Designing a minibinder against TusC

The target is the sulfurtransferase complex subunit TusC from Buchnera aphidicola: MKNIAIIFSNSPYGNIISQDGLDITISLTTIVNKIEIFFIGDGVFQCLKYKNPSYIRSLDYTKKFKILKILGVKKFYCDKFSLKSRGLLHISNFLFSINILNIKNFIKKISKFDHILNF

The starting design is a minibinder of 63 residues: MERIDVKSENFVVSLVRDEKGRFFVQLLRPDDGRPADEKHPLIRVRVSKSAYESLKPILLDAQ

A model of the two together, with the target as the first chain:
Amino acid sequence: MKNIAIIFSNSPYGNIISQDGLDITISLTTIVNKIEIFFIGDGVFQCLKYKNPSYIRSLDYTKKFKILKILGVKKFYCDKFSLKSRGLLHISNFLFSINILNIKNFIKKISKFDHILNF
Amino acid sequence: MERIDVKSENFVVSLVRDEKGRFFVQLLRPDDGRPADEKHPLIRVRVSKSAYESLKPILLDAQ
């Protein structure tokens, strides 16, 4: 039985890498025991309620994260420095409940997984 | 053409290298006897060679 850490480090704006990563993650939930999701760098924008609804709605990010939660993905983490440096540290408009970690604990949590994929 | 399939309760996850050397991840329904022209993946994502190589041990471990 295998545990996978999924890291999102790319912005949801202007590229499809994050959407492809979500589709791959959804597929993997059907064959692995545990997946936990980690946001760092520009990836932290993926865990926010969108402010450009035409772009985000066309990518359907909210729907795909909701599907992941239904499929049993319960743990979402976000790097504190990535939020702070983007002016997002004290906002309340996240799409879901997230655990904000400093970089030391963020890396420590990731290091406990059998496989790590970055999108 | 190379292919690794892993069956779960209700789905098949497929990691594919086609004859043109392109790499894909697919989520499929199990074969239910439908005609071949109706087999359409629920999810089909083109991936880089690097992503394919990273996904390969995950699928092999899940078998």

The site on TusC combines a helical stretch (D20, D23, I24, I26, S27, L28, T30, I31), the loop residue V32, and strand residues K2, I4, H115, L117, N118 and F119. The binder lays its strands against the target helix, while its own helix reaches across to the target's strands.

Every structure and outcome here comes from computation rather than measurement. Each mutant carries replacements in the binder and is compared with the reference, the best design so far.

Problem. Is predicted binding lost with L27Y and S54Q together?

Solution. Yes, it falls sharply. Binder L27, on the third strand, rests against target S27 and T30, while S54, on the binder helix, only grazes target L117. The mutant cannot be placed reliably on the target, and this pair alone cannot tell us which replacement is responsible.

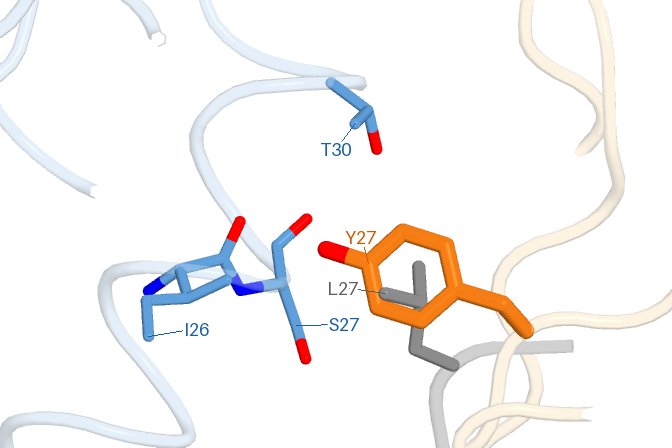
L27Y near target I26, S27 and T30, with the old side chain gray, the new one orange and target residues blue. In every panel, a dashed line is a polar contact in that particular model; the discussion ignores those that don't recur across predictions.

Problem. What does L27Y alone do to complex formation?

Solution. Complex formation is predicted to be strongly disfavoured. Again no dependable arrangement emerges, so the tyrosine is enough to do the damage. Its ring is probably too bulky for the space leucine occupies against target S27 and T30.

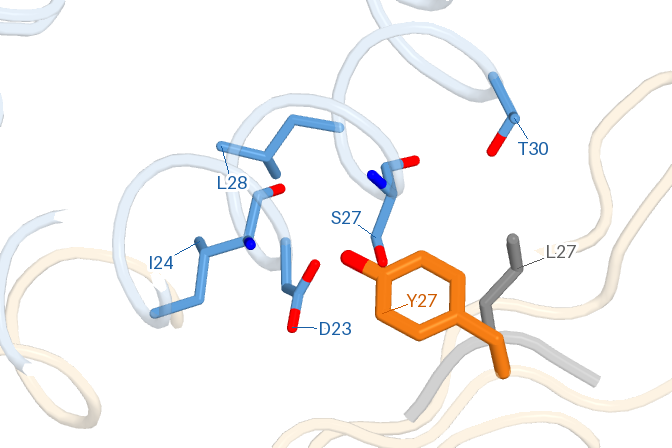
L27Y laid onto the earlier design's pose, with target D23, I24, S27, L28 and T30.

Problem. Does the V25F mutant gain or lose affinity?

Solution. It gains a great deal of predicted affinity and becomes the reference. On the binder's third strand, valine reaches only target I24, whereas phenylalanine lies against I24, S27 and L28. The ring plausibly fills spare room along the target helix. That seems to outweigh two losses: the hydrogen bond from binder S8 to the backbone of target T30, and the contact of binder V45 with target D23.

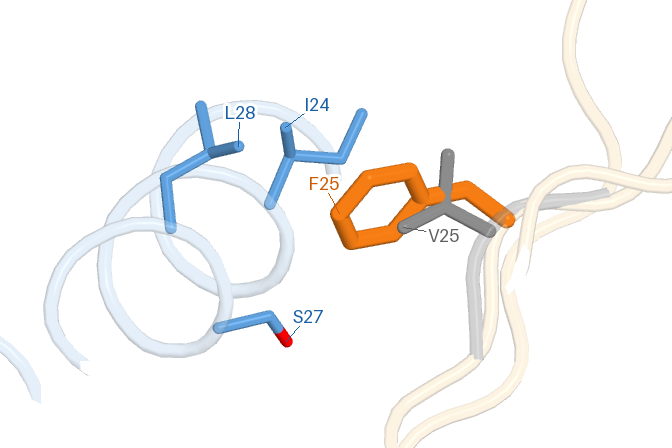
V25F with target I24, S27 and L28.

Problem. Does D31P cost any binding?

Solution. No, predicted binding is about the same, and the reference stands. In this binder loop, neither aspartate nor proline keeps a steady contact with the target.

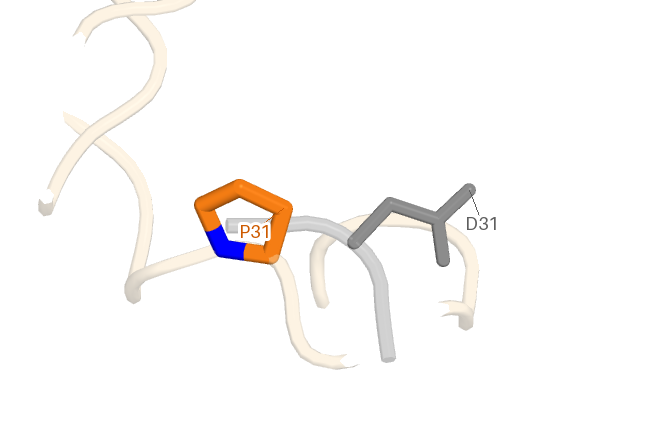
D31P, with no target residue close enough to draw.

Problem. How does L55W affect complex formation?

Solution. The complex is predicted to be much less favourable. L55, on the binder helix, sits against target I24 and L117, between the target's helix and strand. With tryptophan there is no trustworthy placement, which suggests that its double ring does not fit this junction.

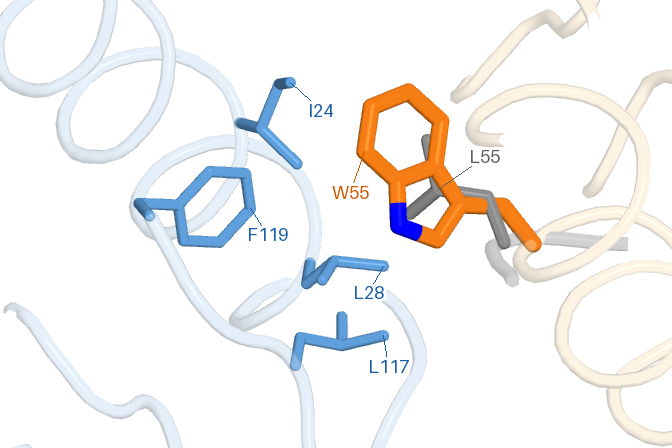
L55W with target I24, L28, L117 and F119.

Problem. Does affinity rise or fall with K20R and Y52F together?

Solution. It is predicted to rise, and both replacements enter the reference. Binder position 20 lies in a loop and 52 in the helix, and neither holds a lasting target contact before or after. The contacts do not explain the gain, and we cannot credit either replacement separately.

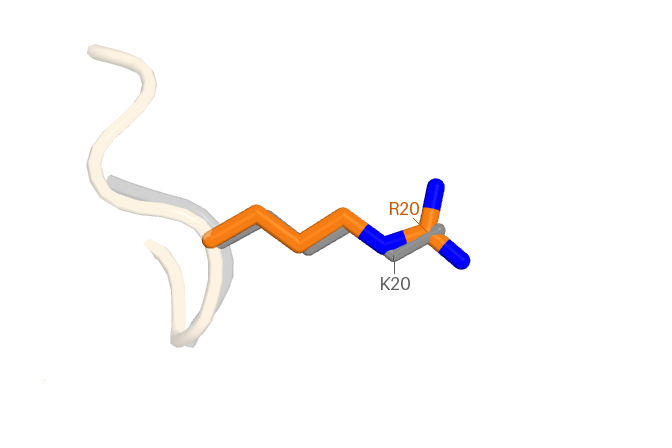
K20R, with no target residue near enough to show.

Problem. Is binding lost with L27A?

Solution. Yes, modelled binding drops steeply. Binder L27 leans on target S27 in the reference, and the alanine mutant finds no convincing position. Since both a larger and a smaller side chain fare badly, leucine's size and shape appear to suit this spot.

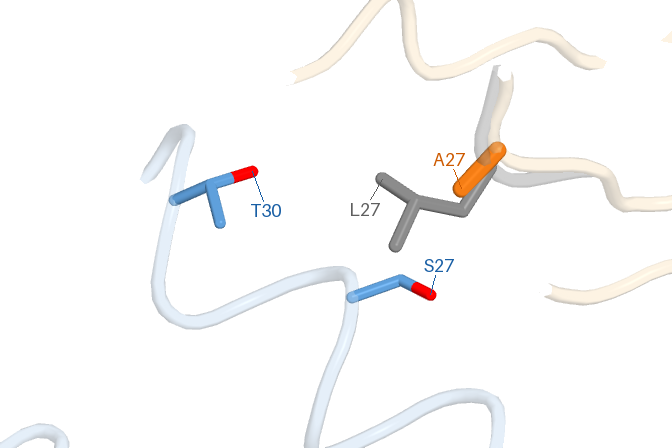
L27A with target S27 and T30.

Problem. What would you expect I43R to do to complex formation?

Solution. It is predicted to be disfavoured, so isoleucine stays. I43, on the binder's fourth strand, touches target D23. Arginine keeps that contact and adds a salt bridge to the same aspartate. Pairing charges means partly stripping them of water, and perhaps this bridge does not repay the cost.

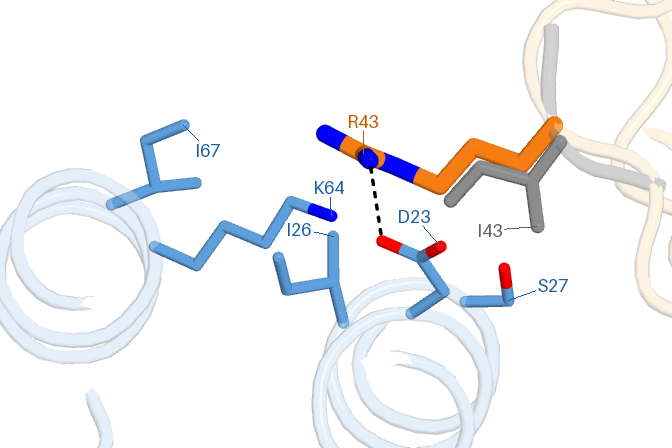
I43R with target D23, I26, S27, K64 and I67.

Problem. Does the A51M mutant gain or lose affinity?

Solution. It gains predicted affinity and becomes the reference. Alanine at this position of the binder helix has no steady partner, but methionine reaches target F119. A long, flexible, nonpolar side chain suits an aromatic neighbour and probably extends the buried surface.

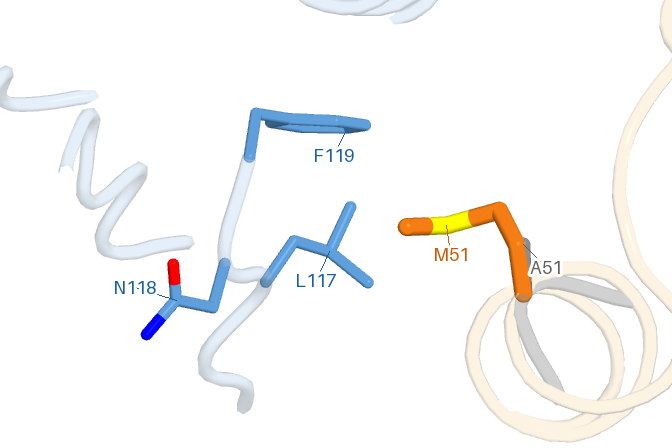
A51M with target L117, N118 and F119.

Problem. Does binding suffer with R29P?

Solution. No, it is predicted to be preserved. Neither residue in this binder loop engages the target consistently. Elsewhere, binder A62 picks up a contact with target K2, without evident benefit, and the proline is not kept.

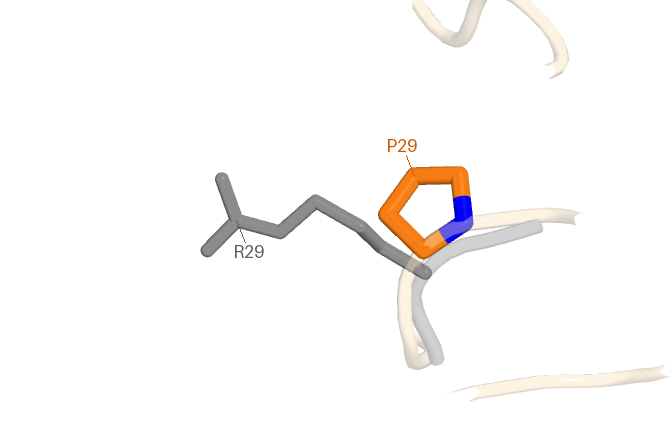
R29P, with no target residue within drawing distance.

Problem. How does complex formation respond to L27T with I58M?

Solution. It is predicted to be heavily disfavoured. Binder T27 trades leucine's packing for a hydrogen bond with target S27. On the binder helix, M58 retains isoleucine's contacts with target I4, H115 and L117 and adds L28. The earlier mutants make the loss of binder L27 the likelier cause, though I58M is not tested alone.

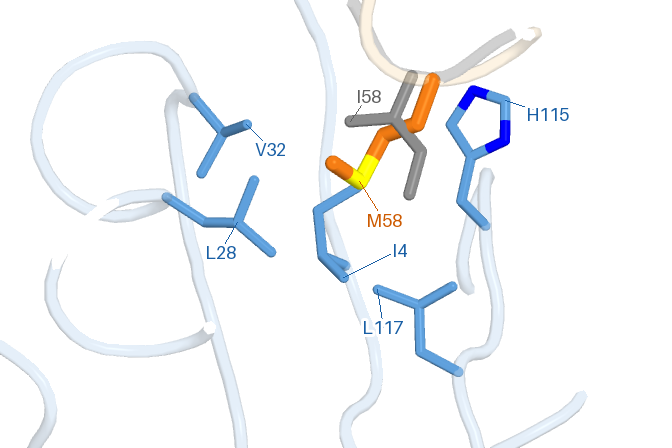
I58M with target I4, L28, V32, H115 and L117.

Problem. Does S8N raise or lower affinity?

Solution. Neither, as computed affinity hardly moves. In a binder loop, serine touches target T30, and asparagine makes a hydrogen bond to that residue's backbone. The bond may merely replace one with water. The reference keeps serine.

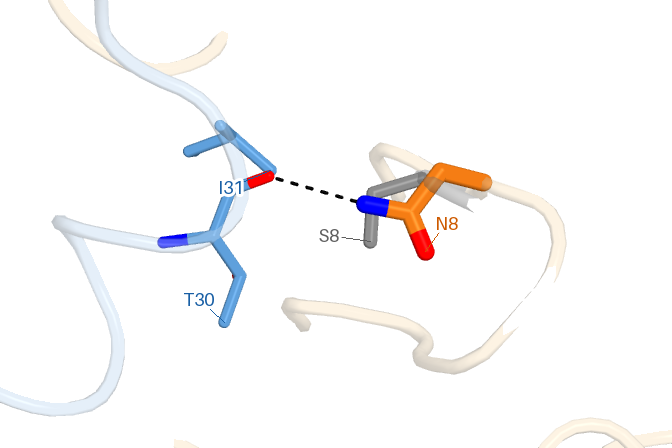
S8N with target T30 and I31.

Problem. Is binding lost with I43K?

Solution. No, predicted binding holds level, and the reference is unchanged. Binder I43 now lies against target D23 and I26. Lysine loses the I26 contact, still touches D23 and forms a salt bridge with it, but also approaches the like charge of target K64. These effects may cancel. The contacts do not explain why lysine is tolerated when arginine, in an earlier reference, is not.

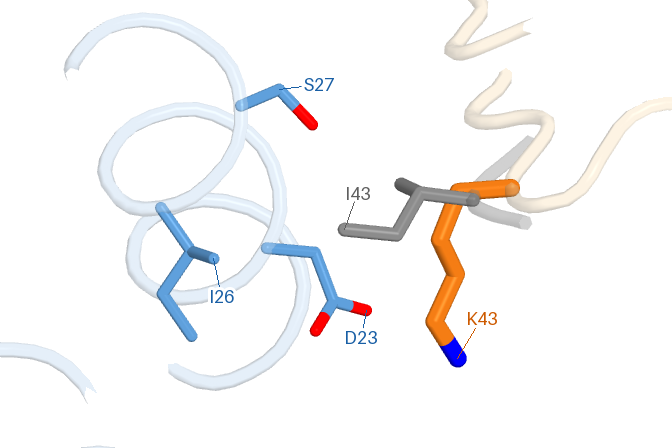
I43K with target D23, I26 and S27.

Problem. What happens to complex formation with I58S?

Solution. It is predicted to become far less favourable. Binder I58 nestles against I4, H115 and L117 on the target's strands, and the serine mutant has no reliable bound arrangement. A small polar side chain presumably cannot cover this largely hydrophobic patch.

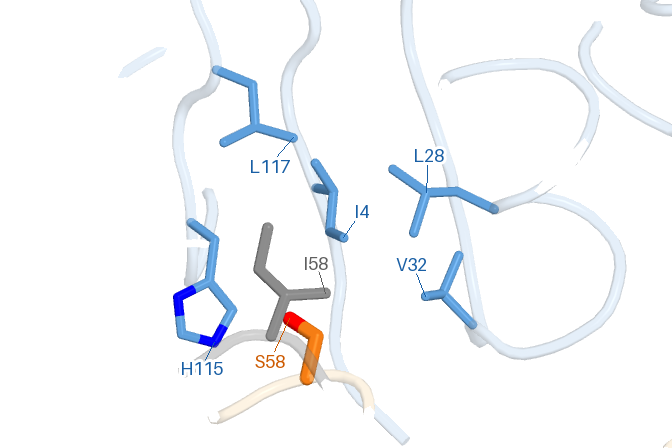
I58S with target I4, L28, V32, H115 and L117.

Problem. Does the L59Y mutant gain or lose affinity?

Solution. It suffers a large predicted loss. L59, on the binder helix, meets target I31, as do binder V6, V13 and A62. The mutant cannot be positioned with confidence, possibly because tyrosine brings too much bulk, and a polar hydroxyl, into this nonpolar cluster.

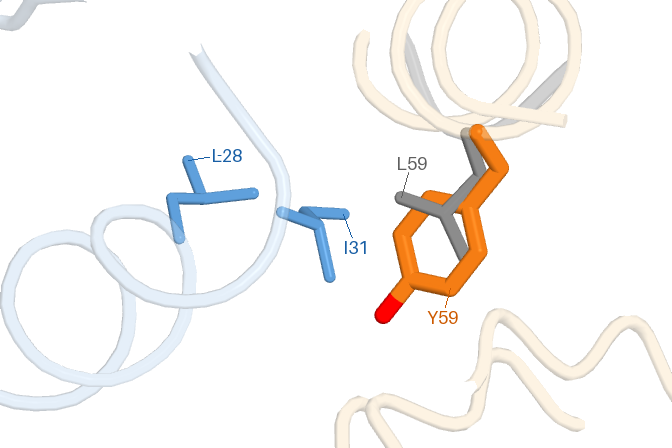
L59Y with target L28 and I31.

Problem. Does M51L weaken binding?

Solution. No, binding is expected to stay much the same. Leucine reaches from the binder helix to target F119 just as methionine does, suggesting that the nonpolar contact matters more than which of the two supplies it. Methionine remains in the reference.

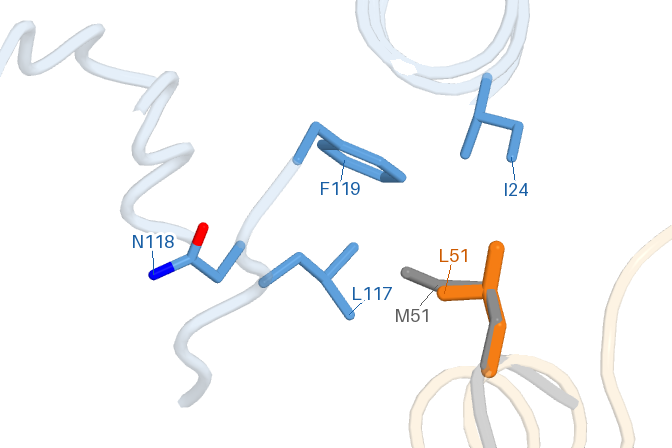
M51L with target I24, L117, N118 and F119.

Problem. What do F11T and I43L together do to complex formation?

Solution. They are predicted to leave it essentially unaffected, and neither is kept. Binder loop residue F11 rests on target T30, which threonine only brushes. Leucine at binder position 43 holds on to target D23 but not I26, and binder V45 loses target I24. These contacts seem to contribute little, although the two replacements could offset each other.

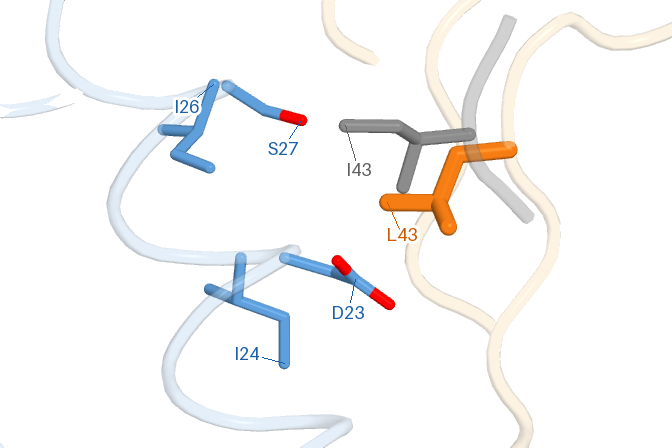
I43L with target D23, I24, I26 and S27.

Problem. Is affinity gained or lost with S54Q alone?

Solution. Neither, according to the prediction, so serine stays. From the binder helix, serine skims target L117, and glutamine skims both I116 and L117. This fits the view that L27Y accounts for the result of the first mutant.

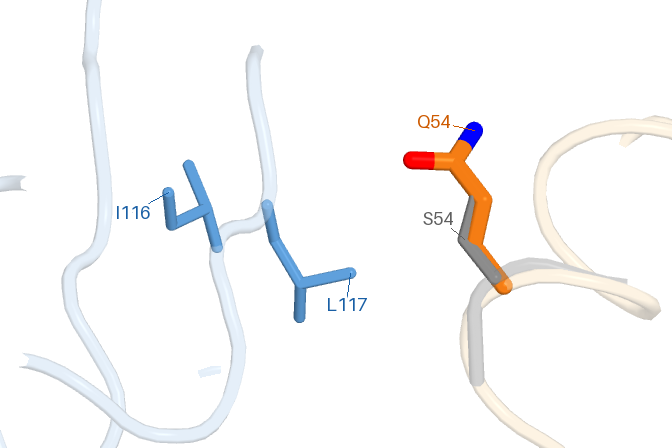
S54Q with target I116 and L117.

Problem. Is binding lost with A36P?

Solution. No, modelled binding is preserved. Neither alanine nor proline in this binder loop stays in touch with the target, and the replacement is not carried forward.

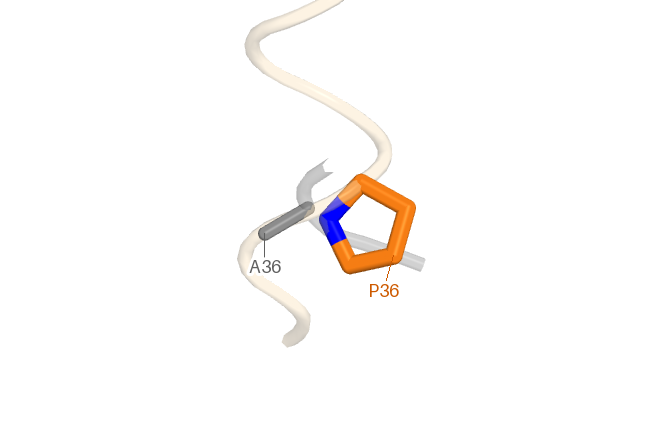
A36P, with no target residue close enough to appear.

The best design carries K20R, V25F, A51M and Y52F. Its interface is modelled with confidence, and it is predicted to bind far better than the starting design.

Its sequence is: MERIDVKSENFVVSLVRDERGRFFFQLLRPDDGRPADEKHPLIRVRVSKSMFESLKPILLDAQ

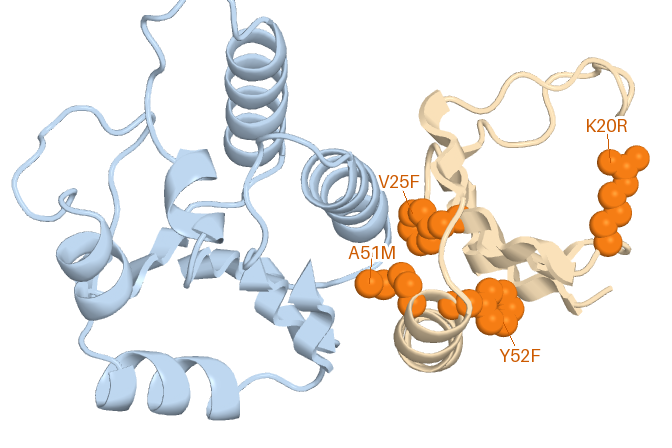
The whole final complex, with the target pale blue, the binder pale orange and the side chains that differ from the start as orange spheres.

So what does TusC want from a binder? The predictions favour nonpolar side chains of well-matched size. Along the target helix, they favour phenylalanine at binder position 25 against target I24, S27 and L28, leucine at 27 against target S27, and leucine at 59 against target I31. Over the target's strands, they favour leucine at binder position 55 against target L117, isoleucine at 58 against target I4, H115 and L117, and methionine or leucine at 51 to reach target F119. They also favour binder R20 and F52 as a pair, for reasons the contacts leave open.

The predictions argue against large aromatics at binder positions 27, 55 and 59, and against small side chains at 27 and 58. Added polar contacts bring no predicted gain: a hydrogen bond from binder position 8 changes little, and a salt bridge from 43 to target D23 comes with a level result for lysine and a loss for arginine. Prolines at the tested loop positions away from the target are tolerated, with no expected benefit.